The target is a phospholipase from Vibrio.

Target sequence: MSKLKELCKELENRFSTKFFVYLPKGYNERDEKWPLIISLHGSGERGTDLELLKKEGMPKLIEEGVEFPFVMVFPQCEKFSAWEPDRIKLLVDEIVDTYHVDQSRLYLTGYSLGGYGTWATAIKYPDLFAAIAPICGFAMLGDVARLSKIPVWTFHGENDEVMPYKFTEEIANIINKNGGNAKFTLYSDTGHNCWDEAYKSEDLYNWFTSYKKH

Starting binder sequence: MKVKKLVKLLVKAFQKPPDEEYLDRIRKLIDEKVKDDKYQERFEFIIIMIKQVIKYRDDGDDEKSELAKKDAAKIFKYWFGIDEDDFDFKFDDD

Predicted starting complex, target first:
């Protein structure tokens, strides 16, 4: 039986958003607040069939039986579209209102198109997330200085033929030059799909929970 | 449609950014006609970059608009061998 619960919400009459929610083991047994991860999929999972999200990333791992000590949310982007920062902000507001989420421990991640979405959302809402993990995406270099207050761990494959890793390297350098905290992991034998390795790493999830918003 | 023609259209769109409706038509054309997933994703990212240039221009932020064009030129160099200095050249005239 899938541990991913399907929901659909109209967010401020602007975004009709389908998403999966994953609740950690023990969620209903304790009156405590949990850290939240929002994870944004790539271009191949866009559409109207939420089951597509199970093909990659954290939803795939959950379906394979991996357990996470997080409330986790997996929204779907429509075909012919890209991630809108305002949609993600409004989704966070909805989740925080609905579930026992620790607002000081909100985390954002995504791969490929979702890596772009992760960068773009954090740039527009730099005080929202305690830490972010953009994977094999991109951001406009003129905007990334705003990320100097957010811990960042970004990942890329060295052989990525879709998005050059040096662009991600330059983003991390700009953030750090502006007093930020950007960690960059480059996988030497990996192409565009580096999110499989990144999302299987317990280090990523431990790294997330080492940061809180004040 | 040939990749070279699409590259020319996208370079032109950076120079004189069209409206978003026209870009959405190009995105749909890419989705329908470009079968190589690598090129599809590259073109999707290029469309996103063009939309960002348009946003900065519409906000009146010429400095960010020009920086966004320089960022796009770096990507074009990696993908298609187009140098920043050659960004305003012609690919196919007819």
């Amino acid at each position: 039986m899938s541990k991913l619960k399907e929901l659909c919400k109209e967010l401020e009459n602007r975004f009709s958003t389908k998403f999966f929610v994953y609740l950690p083991k023990g969620y209903n047994e304790r009156d405590e607040k949990w850290p939240l991860i929002i994870s944004l999929h790539g271009s191949g999972e866009r559409g109207t069939d939420l089951e597509l999200l199970k093909k990659e990333g954290m939803p795939k791992l959950i379906e394979e039986g991996v357990e996470f000590p997080f409330v986790m949310v997996f929204p779907q982007c429509e075909k012919f579209s890209a991630w809108e920062p305002d949609r993600i902000k409004l989704l966070v507001d909805e989740i925080v209102d609905t579930y026992h989420v620790d607002q000081s421990r909100l985390y954002l991640t995504g791969y490929s198109l979702g890596g772009y979405g992760t960068w773009a959302t954090a740039i527009k809402y730099p005080d929202l997330f305690a830490a972010i993990a953009p994977i094999c995406g991109f951001a406009m270099l003129g905007d990334v200085a705003r990320l100097s207050k957010i811990p960042v761990w970004t990942f890329h494959g060295e052989n990525d033929e879709v998005m050059p890793y040096k662009f991600t390297e330059e983003i991390a350098n700009i953030i750090n030059k502006n007093g930020g905290n950007a960690k960059f992991t480059l996988y030497s034998d990996t192409g565009h799909n580096c999110w499989d390795e990144a999302y299987k790493s317990e280090d990523l999830y431990n790294w997330f929970t080492s940061y809180k918003k004040h | 449609m040939k990749v070279k023609k699409l590259v020319k259209l996208l370079v032109k769109a950076f120079q004189k950014p069209p409206d978003e409706e026209y870009l959405d038509r190009i995105r749909k054309l890419i989705d329908e006609k470009v079968k190589d997933d690598k090129y599809q994703e590259r073109f999707e990212f290029i469309i996103i970059m063009i939309k960002q240039v348009i946003k900065y221009r519409d906000d009146g932020d010429d400095e960010k608009s020009e920086l966004a064009k320089k960022d796009a030129a770096k990507i074009f160099k990696y993908w298609f061998g187009i140098d920043e200095d050659d960004f305003d050249f012609k690919f196919d005239d007819d």

All structures and binding effects described here were predicted by computation, not measured.

## Mutant 1

Binding was evaluated for I48F, which was predicted to hurt it badly. In the binder's third helix, Ile48 nestled against the target's Ala82, Tyr116 and Phe138. Phenylalanine kept only Tyr116 and reached Met140 instead, suggesting that the ring fitted this hydrophobic spot poorly.

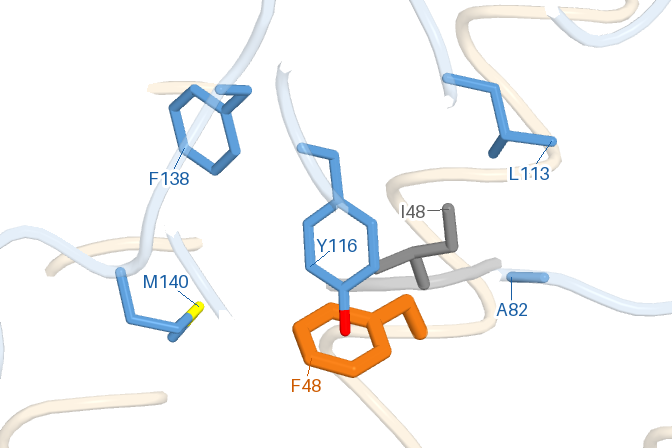
I48F near target Ala82, Tyr116, Phe138 and Met140, with the old side chain gray, the new one orange and target residues blue. In every panel, a dashed line is a polar contact in that particular model; the description keeps to bonds found in a majority of the models.

## Mutant 2

Checked in silico, R27M+L67M looked like a wash. In helix 2, Met27 still touched target Phe80 but lacked arginine's hydrogen bond to its backbone. In helix 4, Met67 reached target Gly142, where leucine had made no lasting contact. Loss and gain may have cancelled, and neither edit was kept.

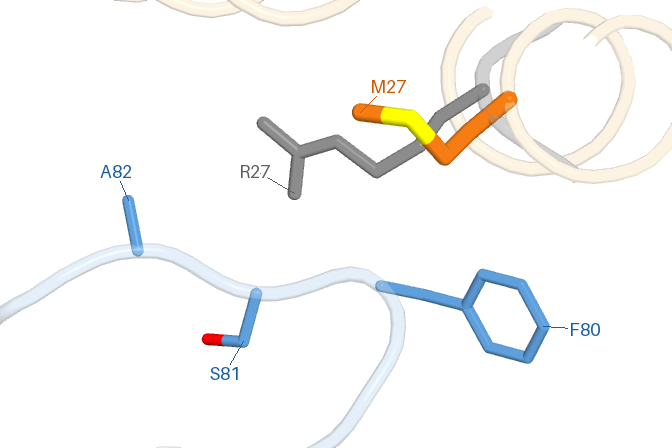
R27M beside target Phe80, Ser81 and Ala82.

## Mutant 3

After F45W+I48E, the modelled interface was plausibly less stable. The binder's Phe45, in helix 3, had touched the target's Ser112, Leu113, Phe138, Val162 and Met163. Tryptophan gained Gly137 but lost Leu113 and Val162, while Glu48 lost target Phe138 and brought a charge into greasy surroundings. Either edit could have been responsible.

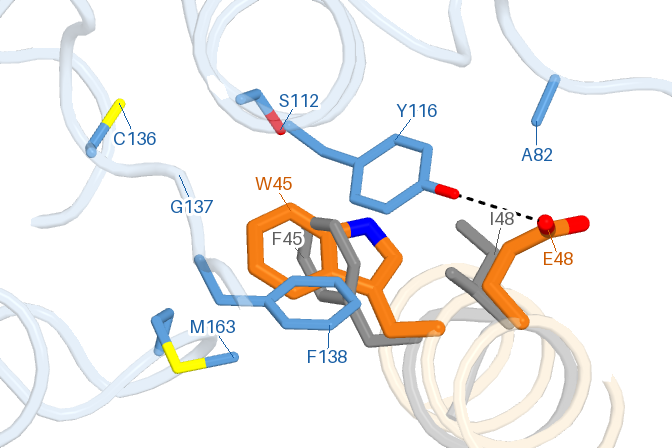
F45W+I48E among target Ala82, Ser112, Tyr116, Phe138 and Met163.

## Mutant 4

D71F neither helped nor hurt predicted binding. In helix 4, Asp71 had hydrogen-bonded to the backbone of target Leu141. Phenylalanine gave up that bond and spread across the target's Phe138, Met140, Leu141 and Phe167, apparently an even trade. The parent sequence stayed unchanged.

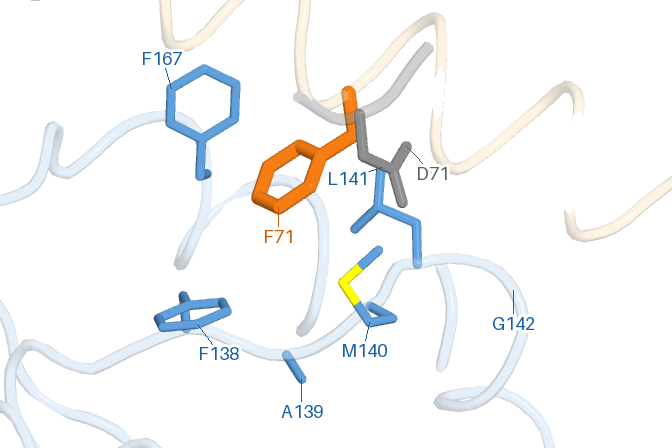
D71F near target Phe138, Met140, Leu141 and Phe167.

## Mutant 5

R27N+M49F+W79F came out about level in silico and was set aside. Asn27 only grazed target Phe80, and Phe49 met the same target residues as methionine, Phe138 and Met140. In helix 4, Phe79 lacked tryptophan's hydrogen bond to the target's Val162 backbone but added contact with Glu161.

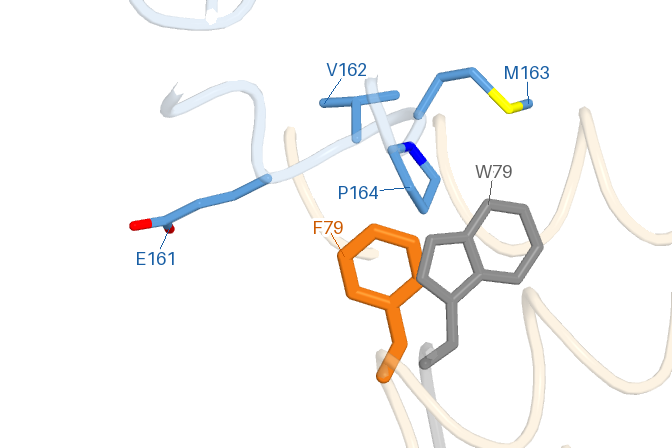
W79F along target Glu161, Val162, Met163 and Pro164.

## Mutant 6

D71P+Y78G left an interface predicted to be less stable. Pro71 lost its hold on target Leu141, and Gly78 lost tyrosine's contact with target Pro164. Proline and glycine also tend to destabilize helices, so helix 4 itself may have suffered.

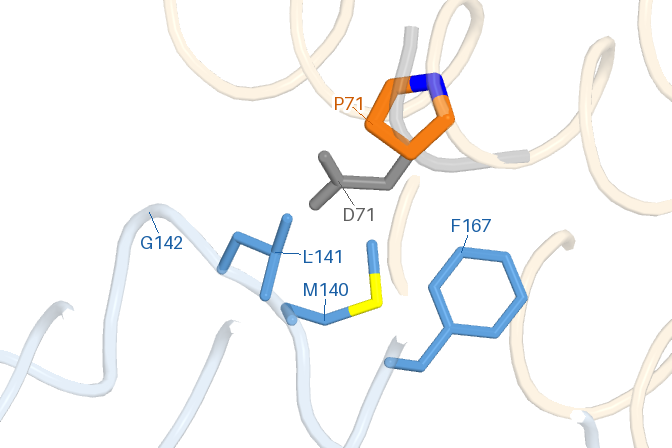
D71P near target Met140, Leu141 and Gly142.

## Mutant 7

Evaluated together, F45L+Y78D hurt predicted binding. Leu45 retained the target's Phe138 and Met163 but no longer reached Ser112, Leu113 or Val162. Asp78 scarcely met target Pro164, and the neighboring binder Trp79 lost its hydrogen bond to the target. Thinner contact at both edited sites probably contributed.

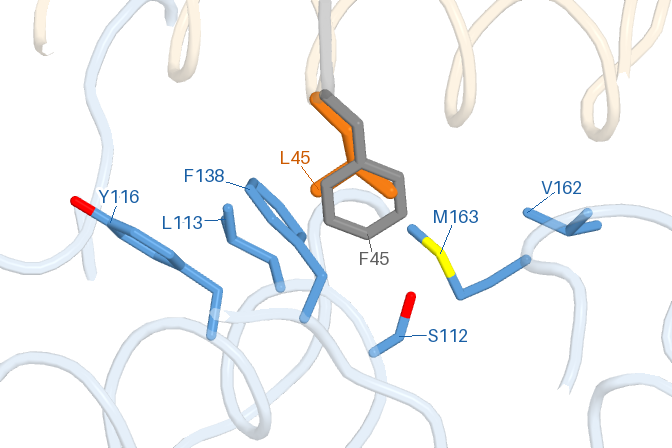
F45L among target Ser112, Leu113, Phe138, Val162 and Met163.

## Mutant 8

I75Y looked like an upgrade in silico. In helix 4, Ile75 had touched only target Phe167, whereas tyrosine also reached Phe138 and Met163, probably filling unused hydrophobic space. The binder's Asp71 gained a hydrogen bond to the target's Gly142 backbone too. This mutant became the parent sequence.

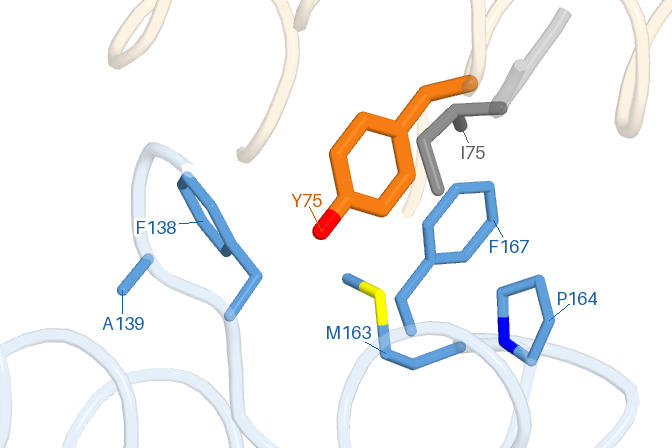
I75Y against target Phe138, Met163 and Phe167.

## Mutant 9

With D31R+F45E, the computed interface was much less stable. In helix 2, Arg31 leaned on target Phe80 as aspartate had, although binder Lys28 lost that contact. Glu45 lost the target's Ser112 and Val162 and set a carboxylate against Phe138 and Met163. Burying that charge was the likelier cause, though it was not tested alone.

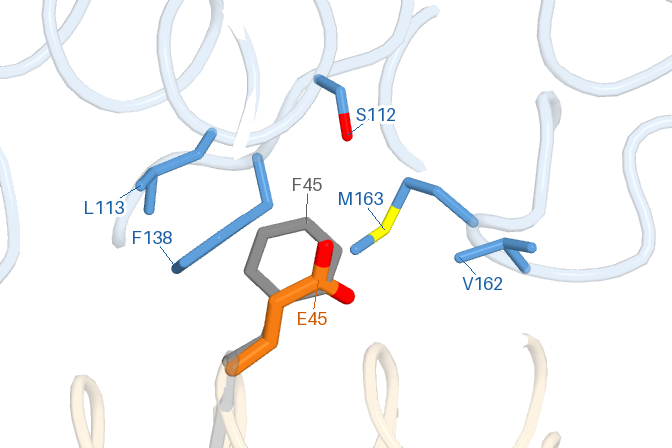
F45E near target Ser112, Phe138, Val162 and Met163.

## Mutant 10

E44M+I48V+Y56I, all in helix 3, was predicted to weaken binding. Met44 gave up glutamate's salt bridge with target Arg46, the shorter Val48 no longer reached target Ala82, and Ile56 lost tyrosine's hydrogen bond to target Asp143. Any of these losses could have mattered.

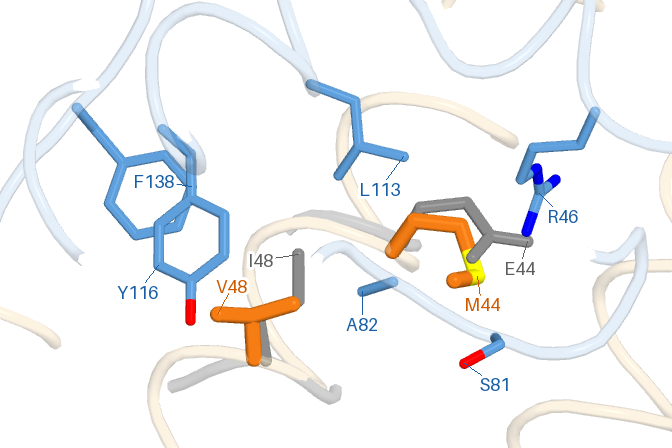
I48V+E44M near target Arg46, Ala82, Tyr116 and Phe138.

## Mutant 11

An in silico check of K38D+I48A+Y75M pointed to a downgrade. In helix 3, Asp38 lost lysine's contact with target Glu161, which an acid would tend to repel. Ala48 touched only target Tyr116, and Met75 exchanged target Phe138 for Pro164. New hydrogen bonds from binder Glu41 apparently did not compensate.

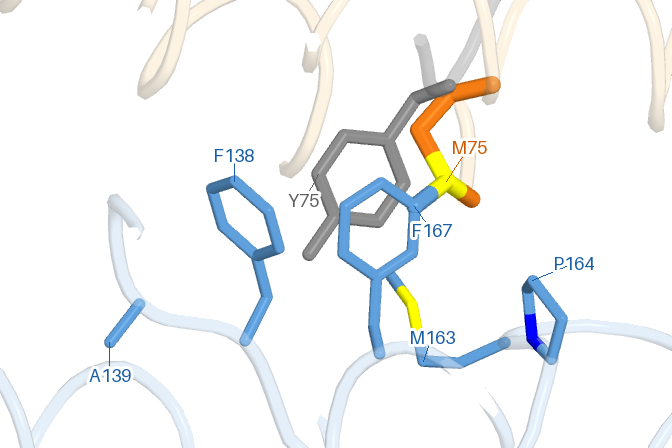
Y75M near target Phe138, Met163, Pro164 and Phe167.

## Mutant 12

After D31N+D71Q, the modelled interface was plausibly more stable. Asn31 kept its contact with target Phe80. Gln71 hydrogen-bonded to the backbone of the target's Ala139 and Leu141, where aspartate had used Leu141 and Gly142. A neutral amide, able to donate and accept hydrogen bonds, may suit this stretch better, but the two effects were not separated. Both edits joined the parent sequence.

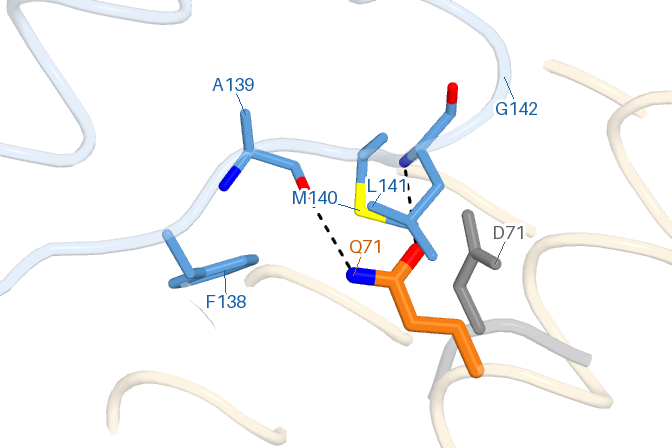
D71Q beside target Ala139, Leu141 and Gly142.

## Mutant 13

K74R made no real difference to predicted binding and was not kept. This helix 4 position retained its salt bridge with target Glu170 while losing contact with Phe167, suggesting that either positive side chain would serve.

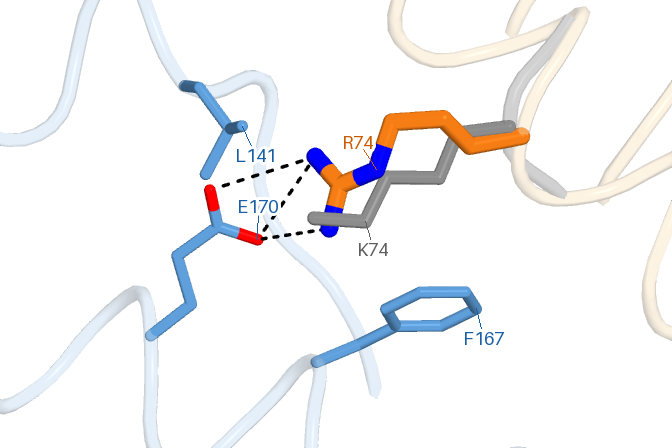
K74R near target Phe167 and Glu170.

## Mutant 14

Checked in silico, F45M+Q52Y+W79R looked like an improvement. Met45 exchanged target Leu113 for Val162 while keeping Ser112, Phe138 and Met163. In helix 3, Gln52 had touched only target Met140, and tyrosine added a hydrogen bond and side-chain contact with Tyr116.

Arg79 replaced tryptophan's bond to the target's Val162 backbone with bonds to the backbone of Asp160 and Glu161, an acidic loop that should suit a positive donor. No edit could be credited alone, and all three entered the parent sequence.

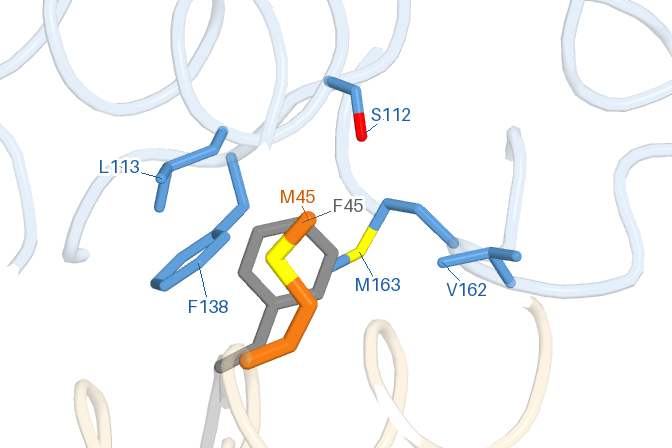
F45M among target Ser112, Phe138, Val162 and Met163.

## Mutant 15

The interface after R42M+I48V+Y75Q was computed to be less stable. In helix 3, Met42 touched target Val162 but lacked arginine's hydrogen bond to the Glu161 backbone. Val48 again missed target Ala82. Tyr75 had by now been bonding to the target's Val162 backbone and covering Met163, Pro164 and Phe167, whereas glutamine merely brushed the last two.

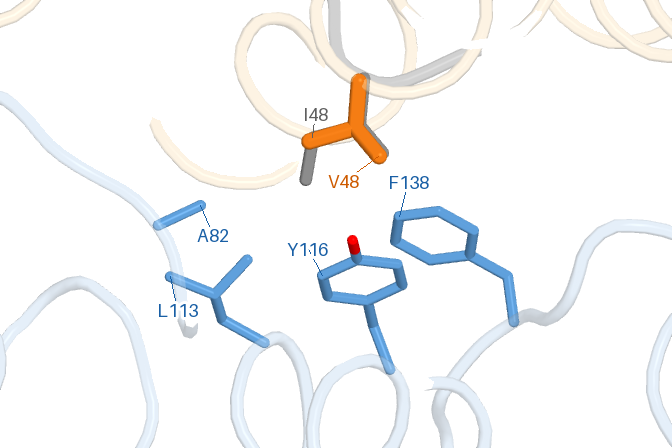
I48V near target Ala82, Tyr116 and Phe138.

## Mutant 16

Binding was evaluated for R42Y+I48V+Y52F, which was predicted to hurt it. Tyr42 lost the bond to the target's Glu161 backbone, and Val48 fell short of target Ala82. Phe52 kept its contacts with target Tyr116 and Met140 but had no hydroxyl to bond with Tyr116. The damage could not be assigned to one edit.

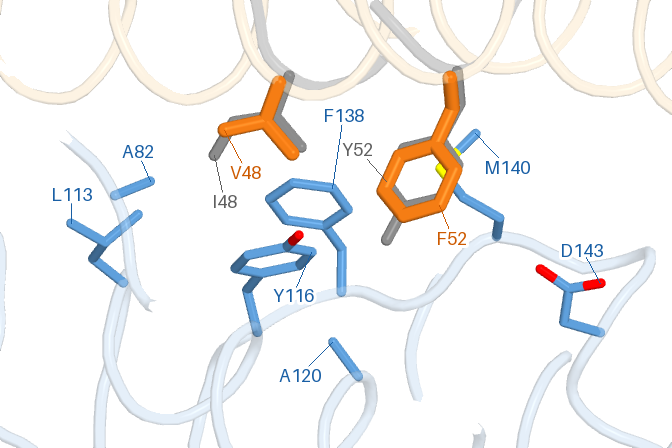
Y52F+I48V near target Ala82, Tyr116, Phe138 and Met140.

## What the predictions favor

The best design was mutant 14, carrying D31N+F45M+Q52Y+D71Q+I75Y+W79R. It was predicted to bind far better than the starting binder, with a confidently modelled interface.

Final sequence: MKVKKLVKLLVKAFQKPPDEEYLDRIRKLINEKVKDDKYQERFEMIIIMIKYVIKYRDDGDDEKSELAKKQAAKYFKYRFGIDEDDFDFKFDDD

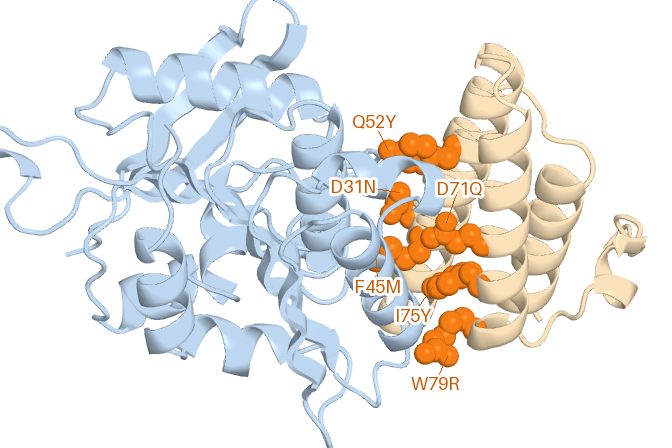
The final complex, with the target pale blue, the binder pale orange and side chains that differ from the start as orange spheres.

The predictions favor a hydrophobic center, built from binder helices 3 and 4, over the target's Tyr116, Phe138, Met163 and Phe167. That means methionine or phenylalanine at binder position 45, isoleucine at 48 and tyrosine at 75, the only gain traced to a single edit. Every mutant that replaced Ile48 fared worse, although only phenylalanine was tried alone.

Around that center, the predictions favor hydrogen bonds: binder Tyr52 to target Tyr116, Gln71 to the backbone of Ala139 and Leu141, and Arg42 and Arg79 to the backbone of the target's acidic loop. The best design also paired binder Glu44 with target Arg46, and binder Tyr56 and Lys64 with target Asp143. Binder positions 27 and 74 appeared more tolerant.

Judging mostly from combined edits, the changes to avoid are acids at binder positions 45 and 48, smaller side chains at 48, 75 or 78, proline or glycine in helix 4, and removal of the polar contacts around the rim.